The target is a NERD domain-containing protein from Streptomyces, and the sequence here may be just one domain of it. The site combines hydrophobic side chains from a helix and neighbouring strands with positively charged arginines and several loops. The binder is a nanobody of 114 residues.

Target sequence: MLHAIPLPRQVDIDHLLIGPGGVFTINTKRHPQKRVWVGDDMVKVNGGKAQPYVIKSRAEAGRARKVLGQYCDFDVPVRPILVFVDVLKLDVVPTQLSVRVLQERAVSALGPLSGVLTAPQIEHLYSVARDRRVWFDA

Starting nanobody: QVQLVESGGGLVQAGGSLRLSCAASGSISSFFAIGWYRQAPGKQRELVAAIDFLGIISYADSVKGRFTLSRDNAKNTVYLQMNSLKPEDTAVYYCNVEYGRDYWGQGTQVTVSS

The two are predicted to dock like this:
Amino acid sequence: MLHAIPLPRQVDIDHLLIGPGGVFTINTKRHPQKRVWVGDDMVKVNGGKAQPYVIKSRAEAGRARKVLGQYCDFDVPVRPILVFVDVLKLDVVPTQLSVRVLQERAVSALGPLSGVLTAPQIEHLYSVARDRRVWFDA
Amino acid sequence: QVQLVESGGGLVQAGGSLRLSCAASGSISSFFAIGWYRQAPGKQRELVAAIDFLGIISYADSVKGRFTLSRDNAKNTVYLQMNSLKPEDTAVYYCNVEYGRDYWGQGTQVTVSS
Repeated sequence: MLHAIPLPRQVDIDHLLIGPGGVFTINTKRHPQKRVWVGDDMVKVNGGKAQPYVIKSRAEAGRARKVLGQYCDFDVPVRPILVFVDVLKLDVVPTQLSVRVLQERAVSALGPLSGVLTAPQIEHLYSVARDRRVWFDA
Repeated sequence: QVQLVESGGGLVQAGGSLRLSCAASGSISSFFAIGWYRQAPGKQRELVAAIDFLGIISYADSVKGRFTLSRDNAKNTVYLQMNSLKPEDTAVYYCNVEYGRDYWGQGTQVTVSS
């Protein structure tokens, strides 16, 4: 079962997804009808000012892994996902390997993924992640 | 937990062909993604071709029309057919599996001589 947990604003993560396919941090950026270019660390929207979406998404996943790992006796791999909504075009440089970039319609397909976490591991991670105090003390 | 066995690299003249194989332990359908990346000396590692959990295959622009990624689900193997090879394709090619965390093969050298 895939758990979706909205996190407190202080954590800079829109959602945490926990399921048999792993743990995913979700950050969503809505840029209707814009052309989005994703570099190694930065994103440009319509060729404009570079935005630090990639570097922040990578850092937020690292923070999540550290926080969750403190309460687990098993490895907690966390995959950062940067989701774009309503964009006209999305180009990702081939050297950008640190953050998975998806369009909104792909997010629901994370549910069928399996084999990474067991049911007891998922239940434990869910109980940890939904406790707000875990995120403030990190 | 995921073991990767790569094969198929080597030395080939420009215009030639090679087929790379990556056999993975476990079911490919369970992976977030599986595919091929390459790194030439002094350059960053880059995507060459990968298939994701949606079944969508992505190719780097530099290889579109020349390289073809395919899979054999019964053997849990992906293949990279590389045609019309150029000296610029010279690199170490790595199989990668995204399955919780990233798993990388040891790499196989592809050298394209003029």

Residues are numbered sequentially along each chain, without an antibody numbering scheme. Every structure and every effect on binding here is computed, not measured.

In the starting model, the nanobody's framework rests against target Pro94, Thr95 and Leu97. Its binding loops CDR1 and CDR2 cover the hydrophobic patch around target Leu110, while CDR3 meets target Arg79, Arg100 and the loop from Ser114 to Val116. Each mutant makes one edit to the baseline, meaning the best design so far.

## Mutant 1: leucine at 100

Is binding lost with p.Gly100Leu? Yes, predicted binding declines sharply. Binder Gly100, in CDR3, only grazes target Gly21, Pro77, Arg79 and Val116. That might look like a gap to fill, but with leucine the nanobody can no longer be placed reliably. There may be too little room, or the loop may need glycine's flexible backbone.

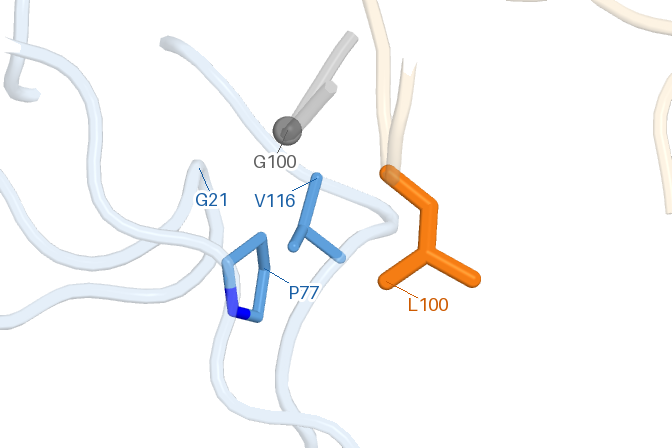
The p.Gly100Leu edit, with the old residue in gray, the new one in orange, and target Gly21, Pro77 and Val116 in blue. In every panel, a dashed line is a polar contact in that particular model; some don't hold up in repeat predictions, and the text doesn't count them.

## Mutant 2: arginine at 100

What happens to binding if we go with p.Gly100Arg? It is predicted to get much weaker. Glycine's light contacts give way to an uncertain complex. Arginine could be repelled by target Arg79, but since uncharged leucine also fails, bulk or backbone shape is the simpler explanation.

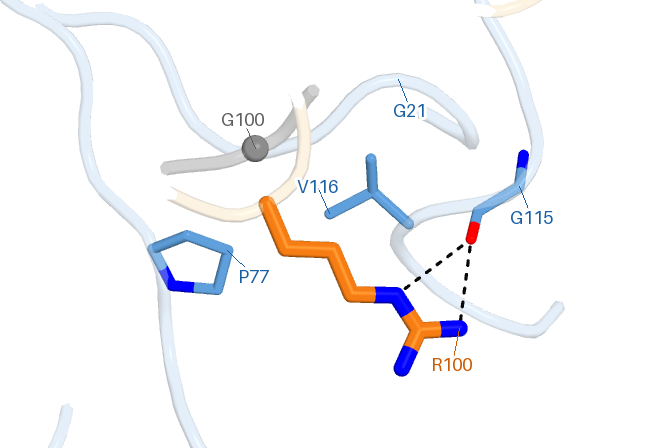
The p.Gly100Arg edit beside target Gly21, Pro77, Gly115 and Val116.

## Mutant 3: lysine at 54

Is p.Leu54Lys favourable or unfavourable for binding? Strongly unfavourable, by prediction. Binder Leu54, in CDR2, lies against Ala106 and Ala109 on a target helix, and the lysine mutant finds no convincing fit. Alanines offer a charged group nothing to pair with, so this surface probably suits leucine better.

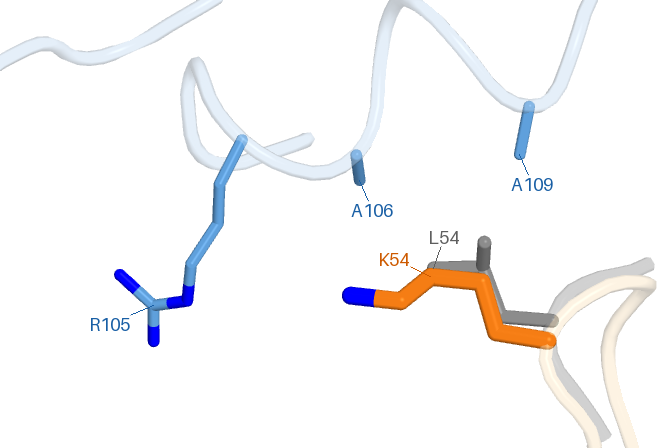
The p.Leu54Lys edit near target Arg105, Ala106 and Ala109.

## Mutant 4: glutamate at 32

Would you expect p.Phe32Glu to help this binder engage the target? No, it is expected to hinder engagement badly. Binder Phe32, in CDR1, nestles among target Phe24, Arg79, Arg100, Leu110 and Leu113. The arginines make an acid look attractive, yet no dependable complex emerges. Burying a charge beside the hydrophobic residues likely costs more than it returns.

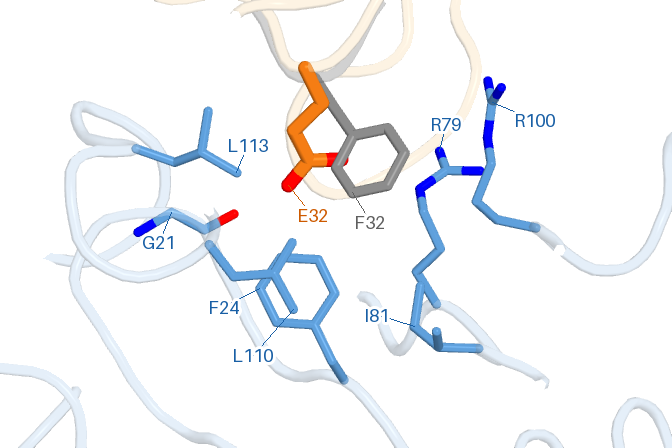
The p.Phe32Glu mutant laid onto the baseline pose, among target residues including Phe24, Arg79, Arg100 and Leu110.

## Mutant 5: aspartate at 99

Good or bad for binding: p.Tyr99Asp? Bad, though the predicted drop is smaller than the earlier ones. Binder Tyr99, in CDR3, hydrogen bonds to the backbone of target Ser114 and Gly115 and leans on Gly115 and Val116. With aspartate, the binding mode is unclear. The short acid probably lacks both the reach and the packing surface of tyrosine.

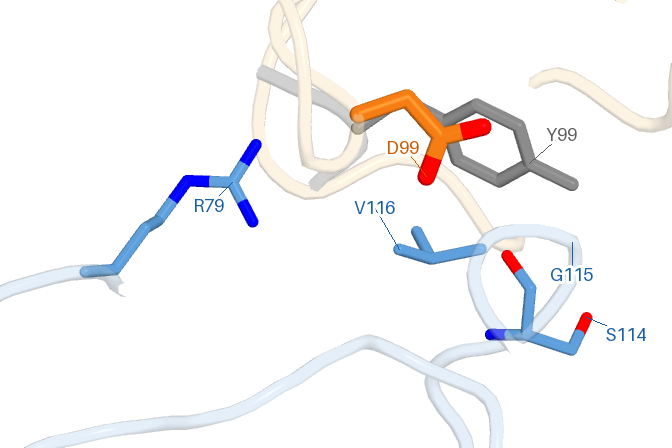
The p.Tyr99Asp edit with target Arg79, Ser114, Gly115 and Val116.

## Mutant 6: tyrosine at 32

Is the p.Phe32Tyr mutant predicted to bind the target more strongly? No, it appears to bind far more weakly. The edit adds only a hydroxyl to the ring that meets target Phe24, Leu110 and Leu113, yet confidence in the complex collapses. This suggests a pocket with little tolerance for extra length or polarity.

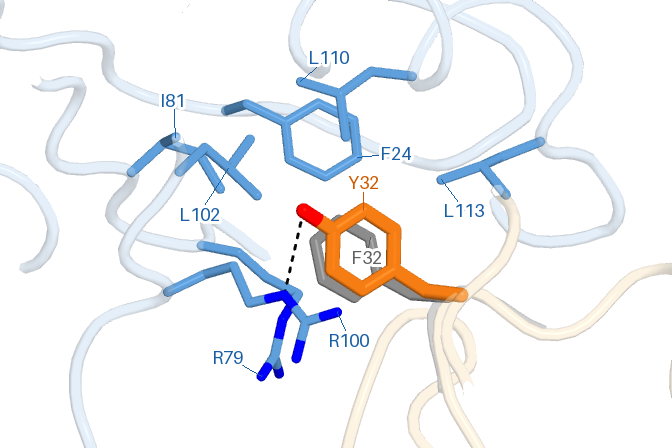
The p.Phe32Tyr edit among target residues including Phe24, Ile81, Leu102 and Leu110.

## Mutant 7: glutamine at 31

Is binding lost with p.Phe31Gln? Yes, computed binding falls steeply. Binder Phe31, in CDR1, merely brushes target Leu113, but the glutamine mutant has no well-defined placement. The contacts do not explain so large an effect. Perhaps the ring helps hold CDR1 in shape.

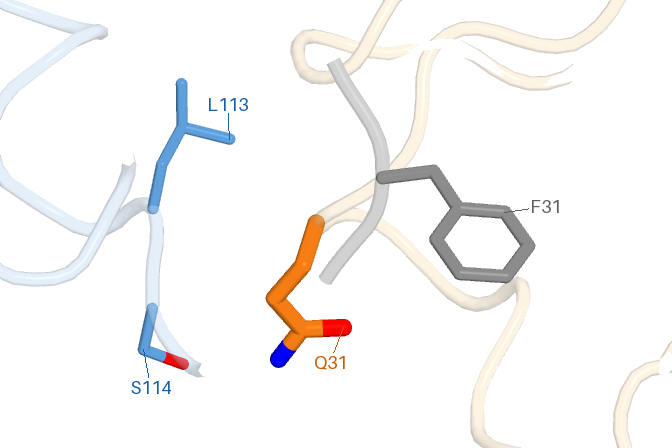
The p.Phe31Gln mutant laid onto the baseline pose, near target Leu113 and Ser114.

## Mutant 8: proline at 54

What happens to binding if we go with p.Leu54Pro? Modelled binding gets much weaker. Leucine's contact with target Ala106 and Ala109 is replaced by no trustworthy arrangement. Proline is nonpolar, but it is short and constrains the backbone. Taken with lysine, it suggests that this position needs a hydrophobic side chain that reaches the helix.

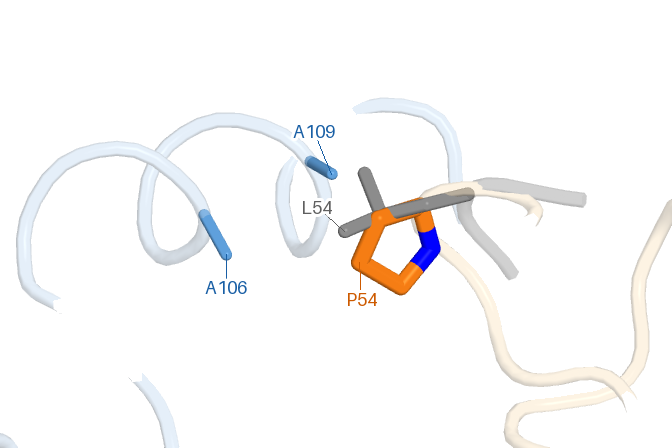
The p.Leu54Pro edit opposite target Ala106 and Ala109.

## Mutant 9: tryptophan at 100

Is p.Gly100Trp favourable or unfavourable for binding? Very unfavourable, the prediction says. Where glycine skims target Pro77 and Val116, tryptophan leaves the docking in doubt. Aliphatic, charged and aromatic replacements have now all failed, which points to a need for glycine's small size or backbone freedom.

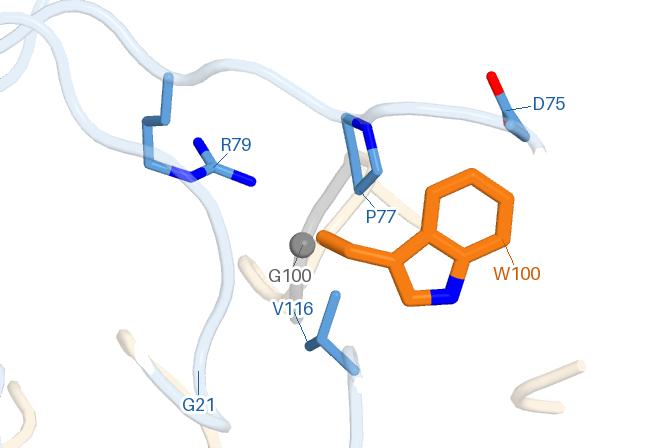
The p.Gly100Trp edit with target Gly21, Asp75, Pro77, Arg79 and Val116.

## Mutant 10: proline at 101

Would you expect p.Arg101Pro to help this binder engage the target? Yes, it is predicted to help. Binder Arg101, in CDR3, makes only glancing contact with target Asp75, Pro77 and Arg79, whereas proline settles against Pro77. It may also steady the loop and relieve repulsion from target Arg79. The edit is kept, and this mutant replaces the starting design as the baseline.

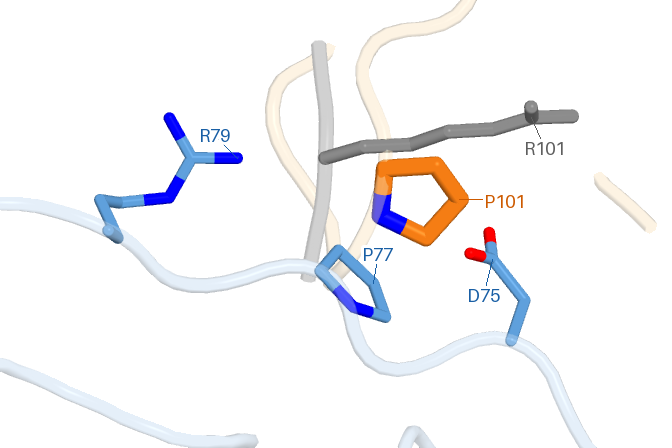
The p.Arg101Pro edit beside target Asp75, Pro77 and Arg79.

## Mutant 11: tyrosine at 53

Good or bad for binding: p.Phe53Tyr? Bad, with a large predicted loss against the new baseline. Binder Phe53, in CDR2, sits among target Leu102, Ala109, Leu110 and Leu113, and tyrosine yields no credible complex. All these target side chains are nonpolar, so the hydroxyl may be buried without a hydrogen-bond partner.

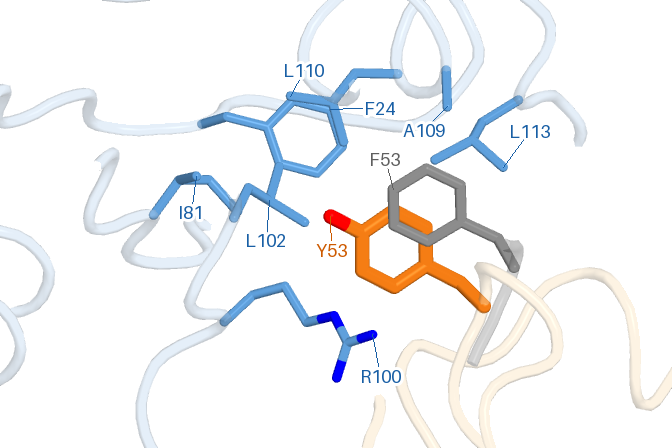
The p.Phe53Tyr edit among target residues including Leu102, Ala109, Leu110 and Leu113.

## Mutant 12: aspartate at 32

Is the p.Phe32Asp mutant predicted to bind the target more strongly? No, it comes out far weaker. In this baseline, binder Phe32 touches target Phe24, Arg79, Ile81, Arg100 and Leu110. Aspartate leaves the nanobody's position unresolved, as glutamate did. Again, the nearby arginines seem unable to compensate for lost hydrophobic packing.

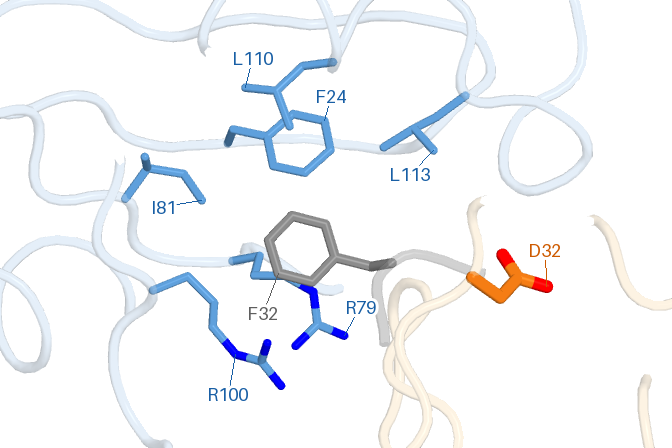
The p.Phe32Asp mutant laid onto the baseline pose, with target residues including Phe24, Arg79, Ile81 and Arg100.

## Mutant 13: aspartate at 98

Is binding lost with p.Glu98Asp? Yes, predicted binding drops a long way. Binder Glu98, in CDR3, forms salt bridges with target Arg79 and Arg100. Aspartate keeps the charge, but the modelled complex becomes unreliable. One carbon shorter, it probably cannot hold its carboxylate where both arginines can reach it.

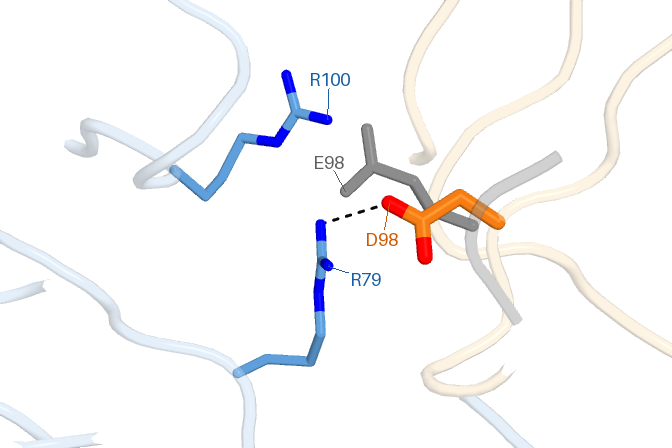
The p.Glu98Asp edit facing target Arg79 and Arg100.

## Mutant 14: leucine at 32

What happens to binding if we go with p.Phe32Leu? It is predicted to improve. Leucine keeps phenylalanine's contact with target Phe24 and Arg79, and trades Ile81, Arg100 and Leu110 for Leu113. Elsewhere, the backbone of binder Pro101 gains a hydrogen bond to target Arg79.

A smaller side chain that stays hydrophobic may let CDR3 seat better, a reading that also fits the failures of tyrosine and the acids. Leu32 joins Pro101 in the baseline.

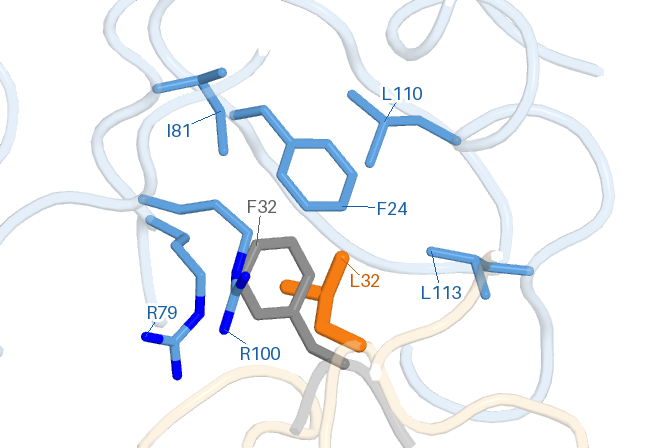
The p.Phe32Leu edit among target Phe24, Arg79, Ile81, Arg100, Leu110 and Leu113.

## Mutant 15: tryptophan at 32

Is p.Leu32Trp favourable or unfavourable for binding? Heavily unfavourable, as modelled. Binder Leu32 fits against target Phe24, Arg79 and Leu113, while tryptophan produces no clear bound arrangement. Its large ring system likely overfills the pocket, so hydrophobic character alone seems insufficient.

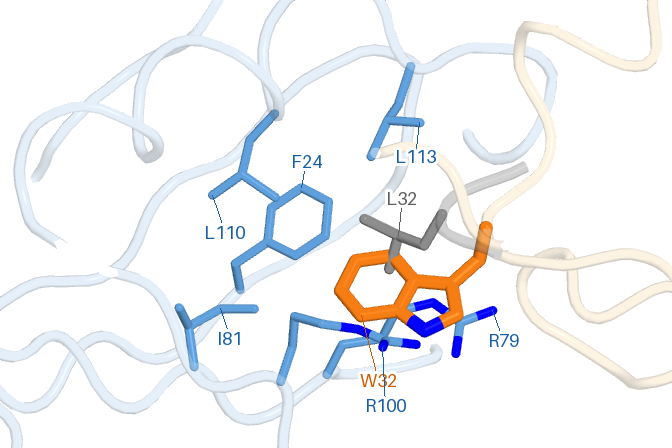
The p.Leu32Trp edit among target residues including Phe24, Arg79 and Leu113.

## Mutant 16: valine at 53

Would you expect p.Phe53Val to help this binder engage the target? No, it is expected to hinder engagement severely. Valine retains contact with target Ala109 but loses Leu102, Leu110 and Leu113, and the nanobody shifts.

Binder Leu32 swaps target Arg79 for Leu110, and binder Tyr99 loses its hydrogen bond and packing with target Gly115. Binder Leu54 now touches target Arg105, and binder Ser58 hydrogen bonds to the backbone of target Val92, but these gains apparently fall short. Together with the tyrosine result, this suggests that position 53 needs both bulk and a nonpolar tip.

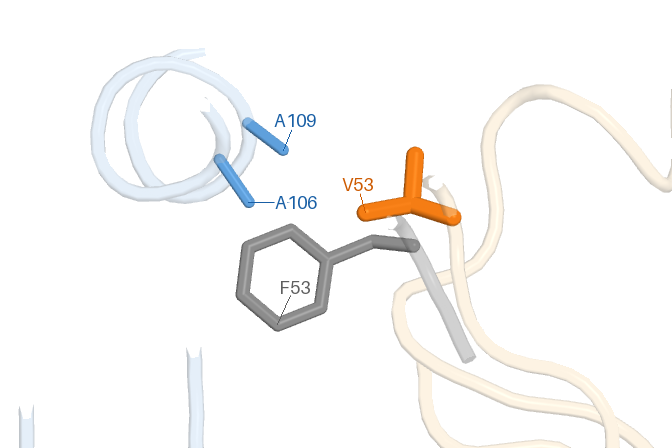
The p.Phe53Val edit near target Ala106 and Ala109, with the old binder laid onto the new pose.

## Mutant 17: tryptophan at 98

Good or bad for binding: p.Glu98Trp? Very bad, by prediction. The edit removes the acid that pairs with target Arg79 and Arg100, and the nanobody has no secure placement. Tryptophan can stack against arginine, but this spot seems to require glutamate's combination of charge and reach.

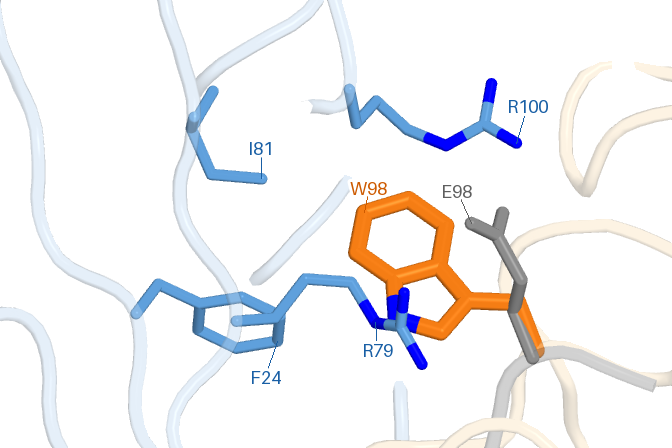
The p.Glu98Trp mutant laid onto the baseline pose, with target Phe24, Arg79, Ile81 and Arg100.

## Mutant 18: tryptophan at 101

Is the p.Pro101Trp mutant predicted to bind the target more strongly? Yes, it appears to. Tryptophan preserves proline's contact with target Pro77 and the backbone hydrogen bond to Arg79, then spreads onto target Arg65, Asp75 and Val76. Both improvements at this position add packing, so covering this surface probably matters more than proline's rigidity. Trp101 replaces Pro101 in the baseline.

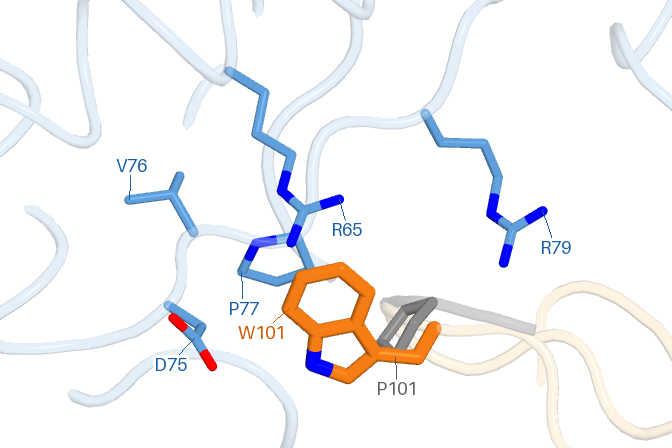
The p.Pro101Trp edit with target Arg65, Asp75, Val76, Pro77 and Arg79.

## What this target wants

The best design overall carries p.Phe32Leu and p.Arg101Trp, the latter reached by way of proline. Its predicted binding is far better than that of the starting nanobody, and its interface is modelled with confidence.

Final nanobody: QVQLVESGGGLVQAGGSLRLSCAASGSISSFLAIGWYRQAPGKQRELVAAIDFLGIISYADSVKGRFTLSRDNAKNTVYLQMNSLKPEDTAVYYCNVEYGWDYWGQGTQVTVSS

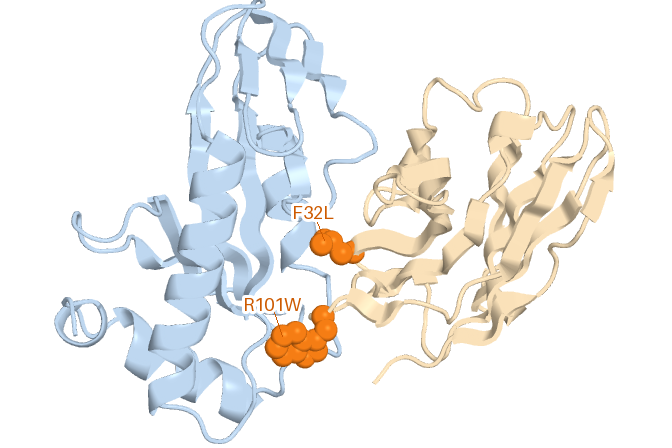
The whole final complex, with the target in pale blue, the binder in pale orange, and binder Leu32 and Trp101 as orange spheres.

On the hydrophobic patch, the predictions favour nonpolar side chains of well-matched size. Binder Phe53 covers target Leu102, Ala109, Leu110 and Leu113, and binder Leu54 meets the helix alanines. Leucine does best of the residues tried at binder position 32, although its partners vary between models, and in the final complex it rests against target Arg100. Binder Phe31 also seems worth keeping, despite its slight contact.

In CDR3, the predictions favour Glu98 to bridge target Arg79 and Arg100, Tyr99 to hold the target loop from Ser114 to Val116, glycine at 100, and a broad aromatic at 101 to cover the surface around target Pro77. Target Arg79 is a hub, also forming a salt bridge with binder Asp102 and hydrogen bonds with the backbone of binder Gly100 and Trp101. The framework supports the interface through Tyr37 and Gln44 to Leu47, including a backbone hydrogen bond to target Pro94, though no mutant tests these positions.

The binder edits to avoid, on these predictions, are acids or larger rings at 32, a hydroxyl or a small side chain at 53, lysine or proline at 54, a shorter acid or an aromatic at 98, aspartate at 99, and added bulk at 100.